# Reshaping a minibinder against a histidine-containing phosphotransfer protein

The surface this binder covers is mostly helical, a patch of leucine, valine, methionine and isoleucine side chains bordered by charged residues. It belongs to a histidine-containing phosphotransfer protein from Maleae, the apple tribe.

Target sequence: MKPPVQIVILYRHAKPLRHSTSLYCFLSLSLSLWRKKMYGARLEQQLYDFTRSLQDQGILDDRFDQLKELDKETPGLAVEVIAMFIRDADYGIEGLERKLFRSKPVLNYPKVTDLTHKLKGISASVGGCRVAAACSELRESSLAYNKEKCFSDFDVVKREYIYLREKLHQILEMERTIIAPYDTKKRRK

The starting 64-residue minibinder: MSKKDVKKAFREAYKEIKKGKKQGESLSEVEKELKKIFRKYLGKSDSKIVKKLIKFFLGLYAIL

The two are predicted to dock like this:
């Protein structure tokens, strides 16, 4: 979306005309507001394209879209849910790592199953279908008391989560940039 | 509606659907408990946002 050519032309012609101060200020404000609108629209398009790419790659499923639909009723809700997911999933991964690698020779399978089920649920809520599927495999290994498979299944959970977390951090960064694009003092230079 | 209350409501809803899945609760039973949770934490139960939240968590329950 481009600025109206008439506003740009009028602004450039009005700039040297001091007797038209009110017109010059109006045109200057109009261009500034238009530039902010275009910058925001570009950032929103970048966010849309990025999340669409993640969905096309199968990293996010349509539950991410359902989460974003909640923003229409409560602006900022999806950002809060994504941030909550990352915090809770970080704790879940840390807990699983402790139970799998710092426990005695016999694993606490009930605890592994419980932590895995929680991680599956919160991953599914943000559309993290690959993490949720990996959690299902780990849960099955835990219910079967299969120690070696638990280790390999957890490795998959961790890799899928780390990748998803990186992408969700990028989404959060884009969302925060749309709200407060940059340090405006720095941009003016 | 505060972001703190929304976070609490989301957490309790997660706990509820996980519990319901372990206990084999019907969709009707889970929906009833979700309504209680969202009314408790969101206060005014504006039916539009609560309906969307219920739909969201029932859909999640079906895939867990």
């Amino acid at each position: 979306m481009k600025p109206p050519v008439q506003i740009v032309i009028l602004y450039r012609h009005a700039k040297p005309l001091r007797h038209s101060t009110s017109l010059y200020c109006f045109l200057s404000l109009s261009l500034s507001l238009w530039r902010k609108k275009m910058y925001g629209a570009r950032l929103e398009q970048q966010l849309y394209d990025f999340t669409r790419s993640l969905q096309d790659q199968g990293i996010l499923d349509d539950r991410f879209d359902q989460l974003k639909e909640l923003d229409k009723e409560t602006p900022g809700l999806a950002v809060e849910v994504i941030a909550m997911f990352i915090r809770d999933a970080d704790y879940g991964i840390e807990g699983l790592e402790r139970k799998l690698f710092r426990s005695k020779p016999v694993l606490n399978y009930p605890k592994v199953t419980d932590l895995t089920h929680k991680l599956k649920g919160i991953s599914a809520s943000v559309g993290g279908c690959r993490v949720a599927a990996a959690c299902s495999e780990l849960r099955e290994s835990s219910l079967a008391y299969n120690k070696e498979k638990c280790f390999s299944d957890f490795d998959v959970v961790k890799r899928e989560y780390i990748y998803l977390r990186e992408k969700l951090h990028q989404i959060l960064e884009m969302e925060r940039t749309i709200i407060a694009p940059y340090d405006t003092k720095k941009r003016r230079k | 509606m505060s972001k703190k209350d929304v976070k609490k409501a989301f957490r309790e809803a997660y706990k509820e659907i996980k519990k319901g899945k372990k206990q084999g609760e019907s969709l009707s039973e889970v929906e009833k408990e979700l309504k209680k949770i969202f009314r408790k934490y969101l206060g005014k139960s504006d039916s539009k946002i609560v309906k969307k939240l219920i739909k969201f968590f029932l859909g999640l329950y079906a895939i867990l």

Every structure and outcome here comes from computation rather than measurement. The binder meets the target through its first and third helices. Each design mutates the running best, initially the starting sequence, and mutations carry forward only when they improve on it.

## Phe10 to Pro, Leu60 to Lys

Phe10 in helix 1 rests on target Val81 and Met84, and Leu60 in helix 3 on target Arg63, Ala124 and Ser125. Weaker or stronger with proline and lysine?

Much weaker, in the prediction, with no reliable placement on the target. Proline probably disrupts the helix while lysine puts charge into a packed site.

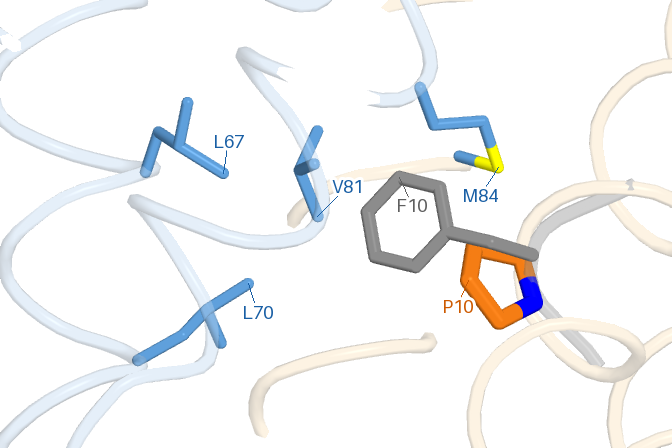
Phe10 to Pro, overlaid on the earlier pose near target Val81 and Met84, with the old side chain gray, the new orange and target residues blue. Dashes in these pictures mark polar contacts in a single prediction; some don't hold up in repeat predictions, and the text doesn't count them.

## Ile49 to Met

Ile49 in helix 3 leans against target Glu73. Does methionine leave binding intact?

No, it impairs predicted binding. Methionine still touches Glu73, so the contacts leave the loss unexplained.

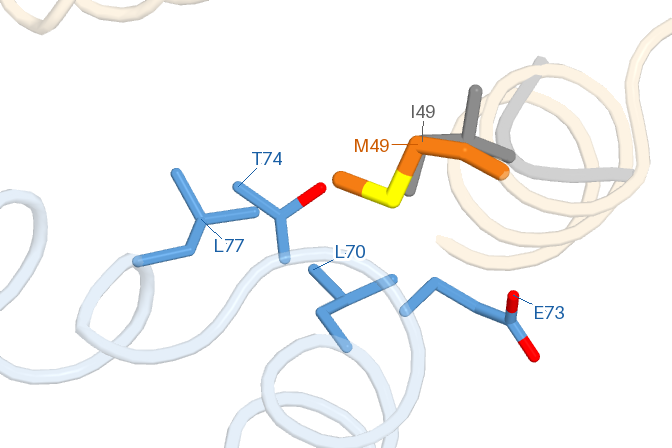
Ile49 to Met beside target Leu70 and Glu73.

## Arg11 to Ser

Arg11 in helix 1 lies against target Met84 and forms a salt bridge with Asp88, despite nearby Arg87. Is the serine variant a stronger binder than the running best?

No, it is predicted to be weaker. Serine makes no lasting contact, apparently being too short. Binder Lys7 also loses target Met84, and Lys22 its bridge to target Asp114.

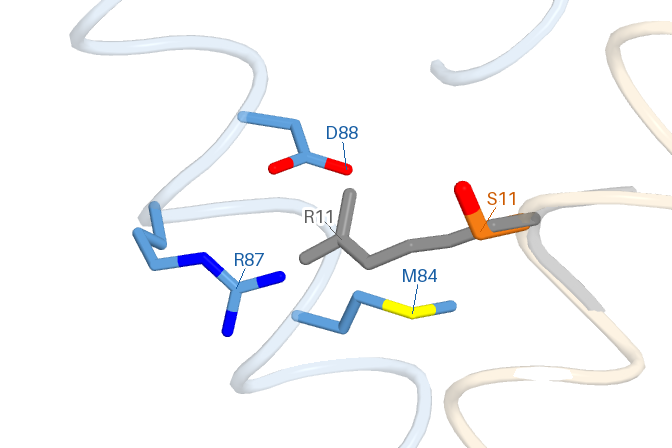
Arg11 to Ser near target Met84, Arg87 and Asp88.

## Phe10 to Met, Tyr14 to Phe, Leu53 to Ile

Phe10 touches target Val81 and Met84, and Leu53 target Leu70. Tyr14 covers target Gly121, Ile122 and Ser125, hydrogen bonding to the last. Weaker or stronger with all three replaced?

Far weaker, as modelled, and no convincing complex emerges. Conservative changes may add up to a poor fit, though none can be singled out.

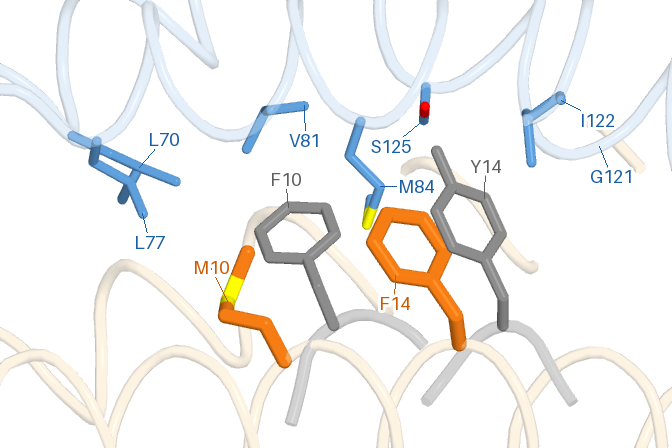
Tyr14 to Phe and Phe10 to Met, with target Val81, Met84, Ile122 and Ser125.

## Tyr14 to Arg, Lys48 to Arg

Tyr14 in helix 1 sits over target Gly121 and Ile122, while Lys48 in helix 3 pairs with target Glu73. Do two arginines leave binding intact?

No, predicted binding falls sharply and the pose becomes uncertain. Position 48 keeps its charge, so a new charge beside Ile122 is the likelier cause.

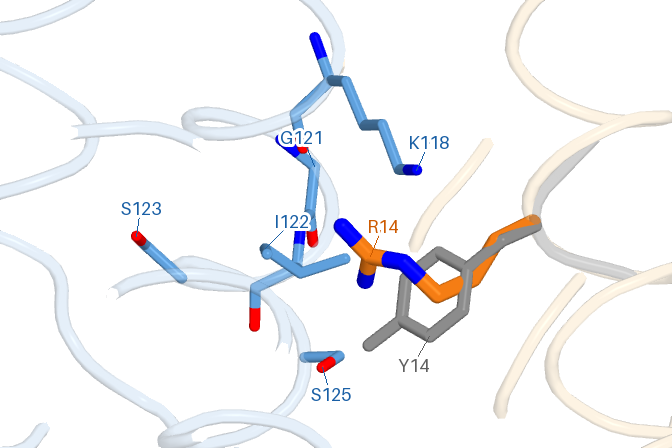
Tyr14 to Arg, overlaid on the earlier pose near target Lys118 and Ile122.

## Tyr14 to Phe, Phe56 to Trp

Tyr14 hydrogen bonds to target Ser125. Phe56 in helix 3 nestles among target Gln66, Leu67, Leu70 and Ser125. Is this variant stronger than the running best?

No, it is computed to be weaker. Phe14 loses the hydrogen bond and target Gly121, and Trp56 loses Leu67. The larger ring may fit poorly, but either mutation could be responsible.

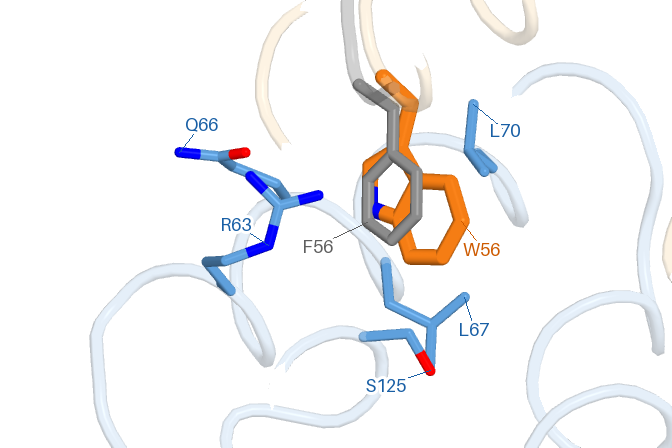
Phe56 to Trp among target Gln66, Leu67 and Leu70.

## Lys3 to Asn, Arg11 to Lys, Phe56 to Thr

Lys3 has no steady partner, Arg11 bridges to target Asp88, and Phe56 contacts target Leu67 and Leu70. Weaker or stronger after these mutations?

Much weaker by prediction, without a dependable pose. Threonine probably cannot fill the ring's space, and lysine's shorter reach may contribute.

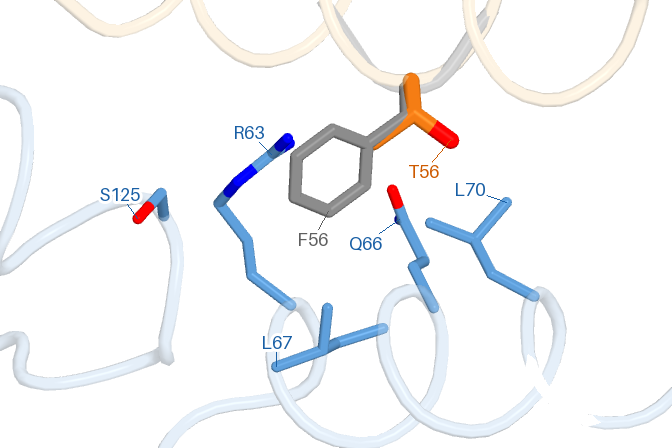
Phe56 to Thr, overlaid on the earlier pose near target Leu67 and Leu70.

## Phe10 to Ile

The ring of Phe10 lies against target Val81 and Met84. Does isoleucine leave binding intact?

No, it weakens modelled binding. Ile10 keeps Met84 but trades Val81 for target Leu77, and binder Tyr14, Lys22 and Phe56 each lose an interaction. Shape seems to matter here as well as hydrophobicity.

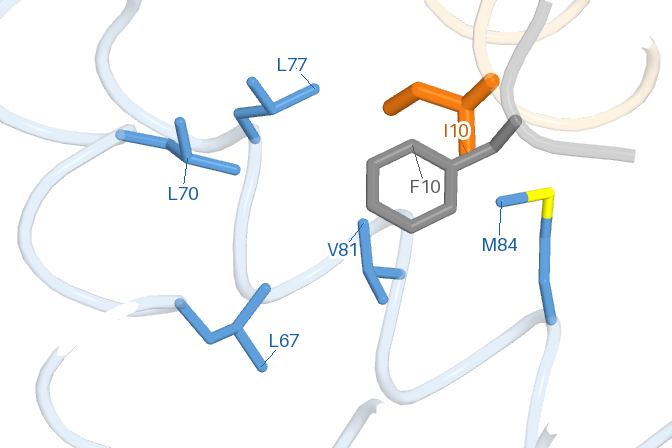
Phe10 to Ile among target Leu77, Val81 and Met84.

## Lys18 to Ile

Lys18 in helix 1 forms a salt bridge with target Asp114. Is the isoleucine variant stronger than the running best?

Yes, it is predicted to be far stronger, and becomes the running best. Ile18 gives up the bridge and settles on target Gly121 and Ile122. Burying this nonpolar patch is probably worth more than an exposed ion pair, which competes with water.

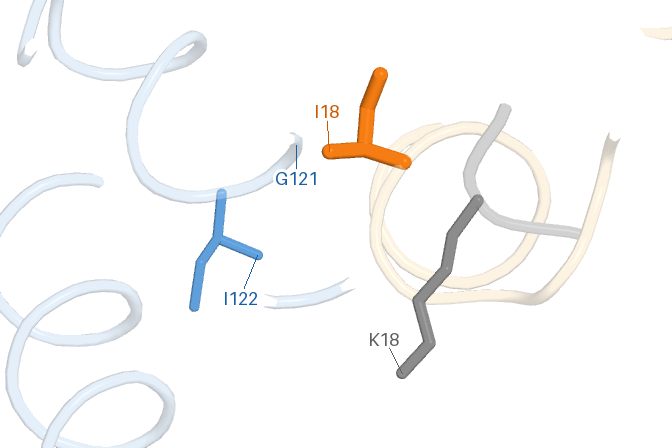
Lys18 to Ile beside target Gly121 and Ile122, with the old binder overlaid on the new pose.

## Lys3 to Ser, Gln23 to Arg, Leu60 to Lys

Lys3 now touches target Thr74 and Pro75, Gln23 grazes target His117, and Leu60 still meets target Arg63, Ala124 and Ser125. Weaker or stronger with these replaced?

Far weaker, the prediction says, with no trustworthy placement. Both designs containing Lys60 fare this way, suggesting repulsion from Arg63, though neither isolates it.

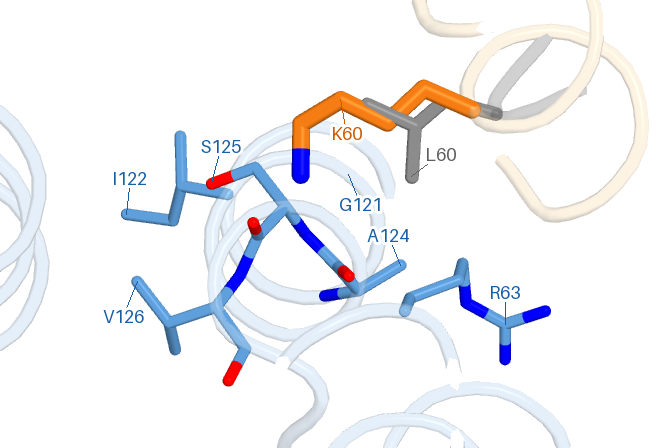
Leu60 to Lys, overlaid on the earlier pose near target Arg63 and Ala124.

## Lys52 to Ile, Leu60 to Ala

In helix 3, Lys52 pairs with target Glu73, and Leu60 spans target Arg63, Ala124 and Ser125. Do isoleucine and alanine leave binding intact?

No, they severely impair predicted binding. Ile52 finds target Leu70 but sacrifices the salt bridge, while Ala60 reaches only Ser125. Either loss could outweigh the new packing.

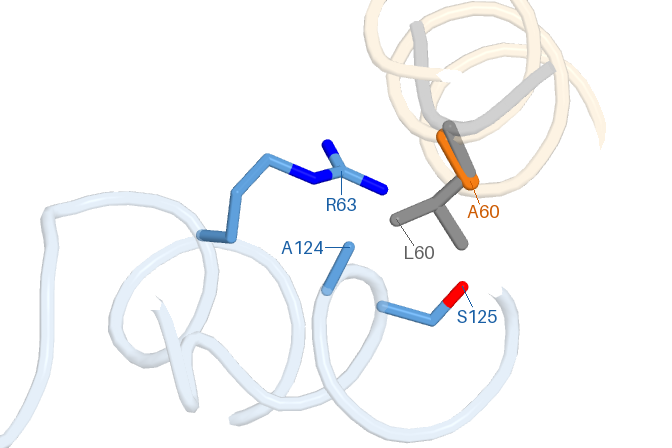
Leu60 to Ala beside target Arg63, Ala124 and Ser125.

## Phe10 to Tyr, Ile49 to Val

Phe10 now contacts target Leu77, Val81 and Met84, and Ile49 touches target Glu73. Is this variant stronger than the running best?

No, it is modelled as weaker. Val49 keeps Glu73 but Tyr10 loses Leu77, and new hydrogen bonds from binder Tyr14 do not compensate. The added hydroxyl may be ill suited to its greasy surroundings.

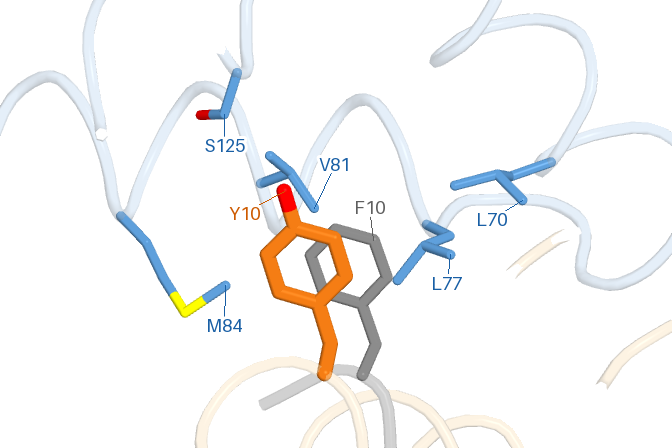
Phe10 to Tyr among target Leu77, Val81 and Met84.

## Lys48 to Tyr, Leu60 to Ala

Lys48 only brushes target Glu73, while Leu60 rests on target Arg63, Ala124 and Ser125. Weaker or stronger with tyrosine and alanine?

Much weaker, as computed. Tyr48 lies against Glu73, whose bridge to binder Lys52 disappears, and Ala60 keeps only Ser125. Both Ala60 designs lose that bridge and that packing, so the two explanations remain entangled.

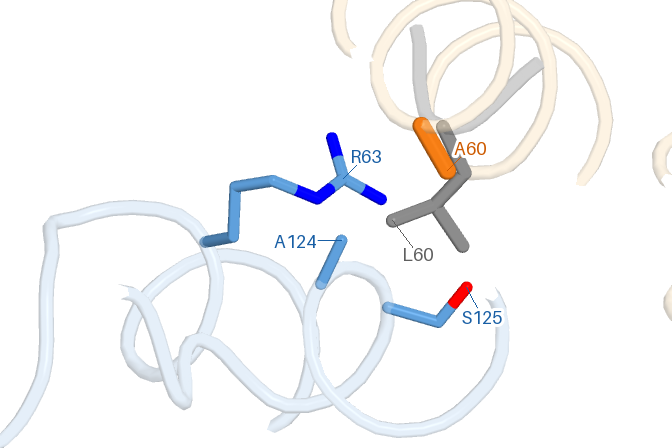
Leu60 to Ala facing target Arg63, Ala124 and Ser125.

## Lys3 to Val, Lys32 to Arg

Lys3, early in helix 1, touches the target loop at Thr74 and Pro75. Lys32 in helix 2 has no steady target contact. Do these mutations leave binding intact?

Yes, and they improve predicted binding, so both carry forward. Val3 meets target Thr74 and Leu77, and binder Tyr14 gains hydrogen bonds to the target backbone at Lys118 and Ile122. Arg32 finds no partner, making valine's nonpolar packing the likelier, though unproven, cause.

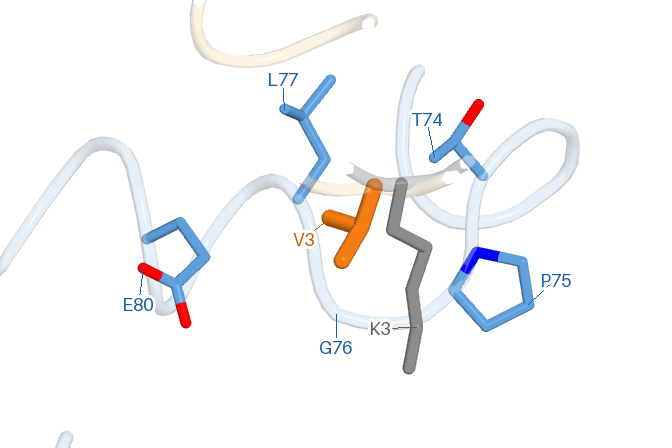
Lys3 to Val near target Thr74 and Leu77, with the old binder overlaid on the new pose.

## Lys7 to Asp, Lys52 to His, Leu64 to Thr

Lys7 and Lys52 bridge to target Glu80 and Glu73 respectively, and the terminal Leu64 touches target Lys120. Is this variant stronger than the running best?

No, it is predicted to be far weaker and cannot be placed reliably. Aspartate probably repels Glu80, and mostly neutral histidine would pair poorly with Glu73.

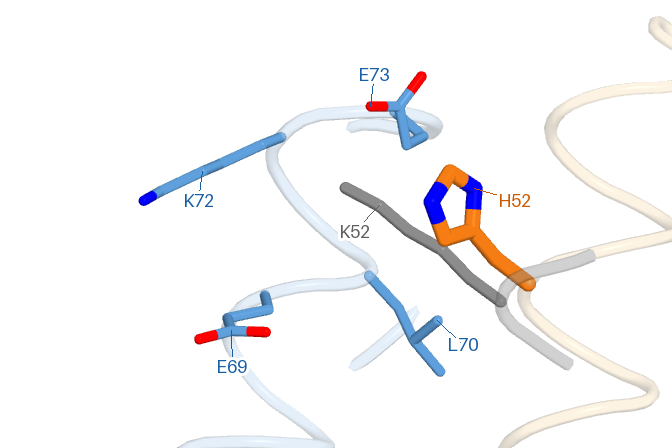
Lys52 to His near target Glu69 and Glu73.

## Ile49 to Trp

Ile49 now sits against both target Leu70 and Glu73. Does tryptophan leave binding intact?

No, modelled binding suffers greatly. Trp49 keeps both contacts and adds a hydrogen bond to the Leu70 backbone, but binder Lys48 and Lys52 stop packing against Glu73. Its bulk may displace those neighbours.

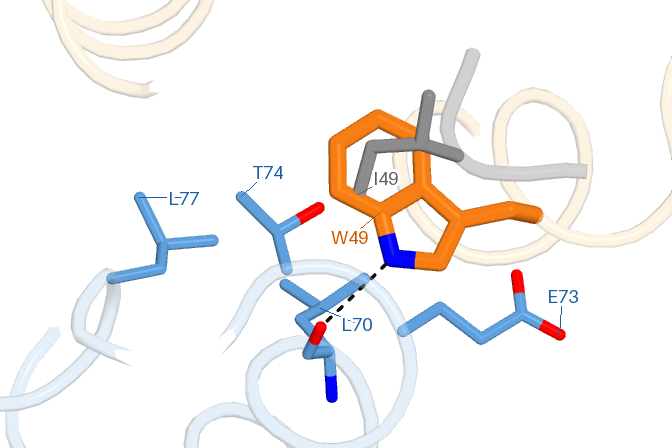
Ile49 to Trp beside target Leu70 and Glu73.

## Val6 to Ser, Lys7 to Leu, Tyr14 to Val

Along helix 1, Val6 touches target Thr74 and Leu77, Lys7 pairs with target Glu80 near Arg87, and Tyr14 hydrogen bonds to the target backbone. Do these mutations leave binding intact?

Yes, and predicted binding improves, so all three are kept. Ser6 retains Leu77, Leu7 spreads across target Glu80, Val81 and Met84, and Val14 touches target Ile122. Binder Ile18 gains a backbone hydrogen bond to target His117. Leucine may help by adding packing and removing a positive charge near Arg87, but its share is not isolated.

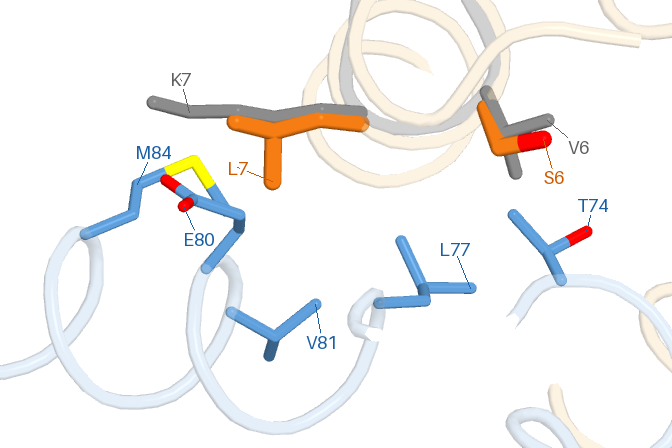
Lys7 to Leu and Val6 to Ser near target Leu77, Glu80, Val81 and Met84.

## The mutations together

The best design overall carries Lys3 to Val, Val6 to Ser, Lys7 to Leu, Tyr14 to Val, Lys18 to Ile and Lys32 to Arg. It is predicted to bind far better than the start, with a confidently modelled interface.

Its sequence: MSVKDSLKAFREAVKEIIKGKKQGESLSEVERELKKIFRKYLGKSDSKIVKKLIKFFLGLYAIL

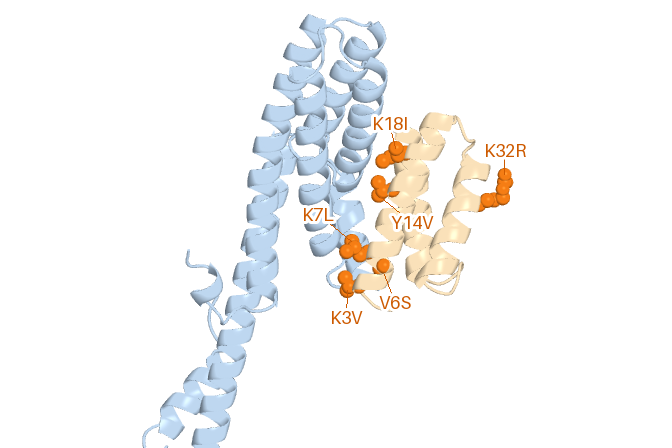
The final complex, with the target pale blue, the binder pale orange and mutated side chains as orange spheres.

## What this target wants

The predictions favor nonpolar side chains along binder helix 1. The clearest case is isoleucine at 18, over target Gly121. Valine at 3 and leucine at 7 fit the pattern, though each arrives with other mutations. Phenylalanine remains preferred at 10, while 14 can be valine in the final combination.

On helix 3, they favor keeping Ile49 and Leu53 against target Leu70, Phe56 against target Leu67, and Leu60 against target Ala124. Salt bridges remain from binder Arg11, Lys22 and Lys52 to target Asp88, Asp114 and Glu73 respectively.

Single mutations argue against isoleucine at 10, serine at 11, and methionine or tryptophan at 49. With less certainty, combined mutations argue against proline at 10, an acid at 7, positive charge at 14 or 60, and small side chains at 56 or 60.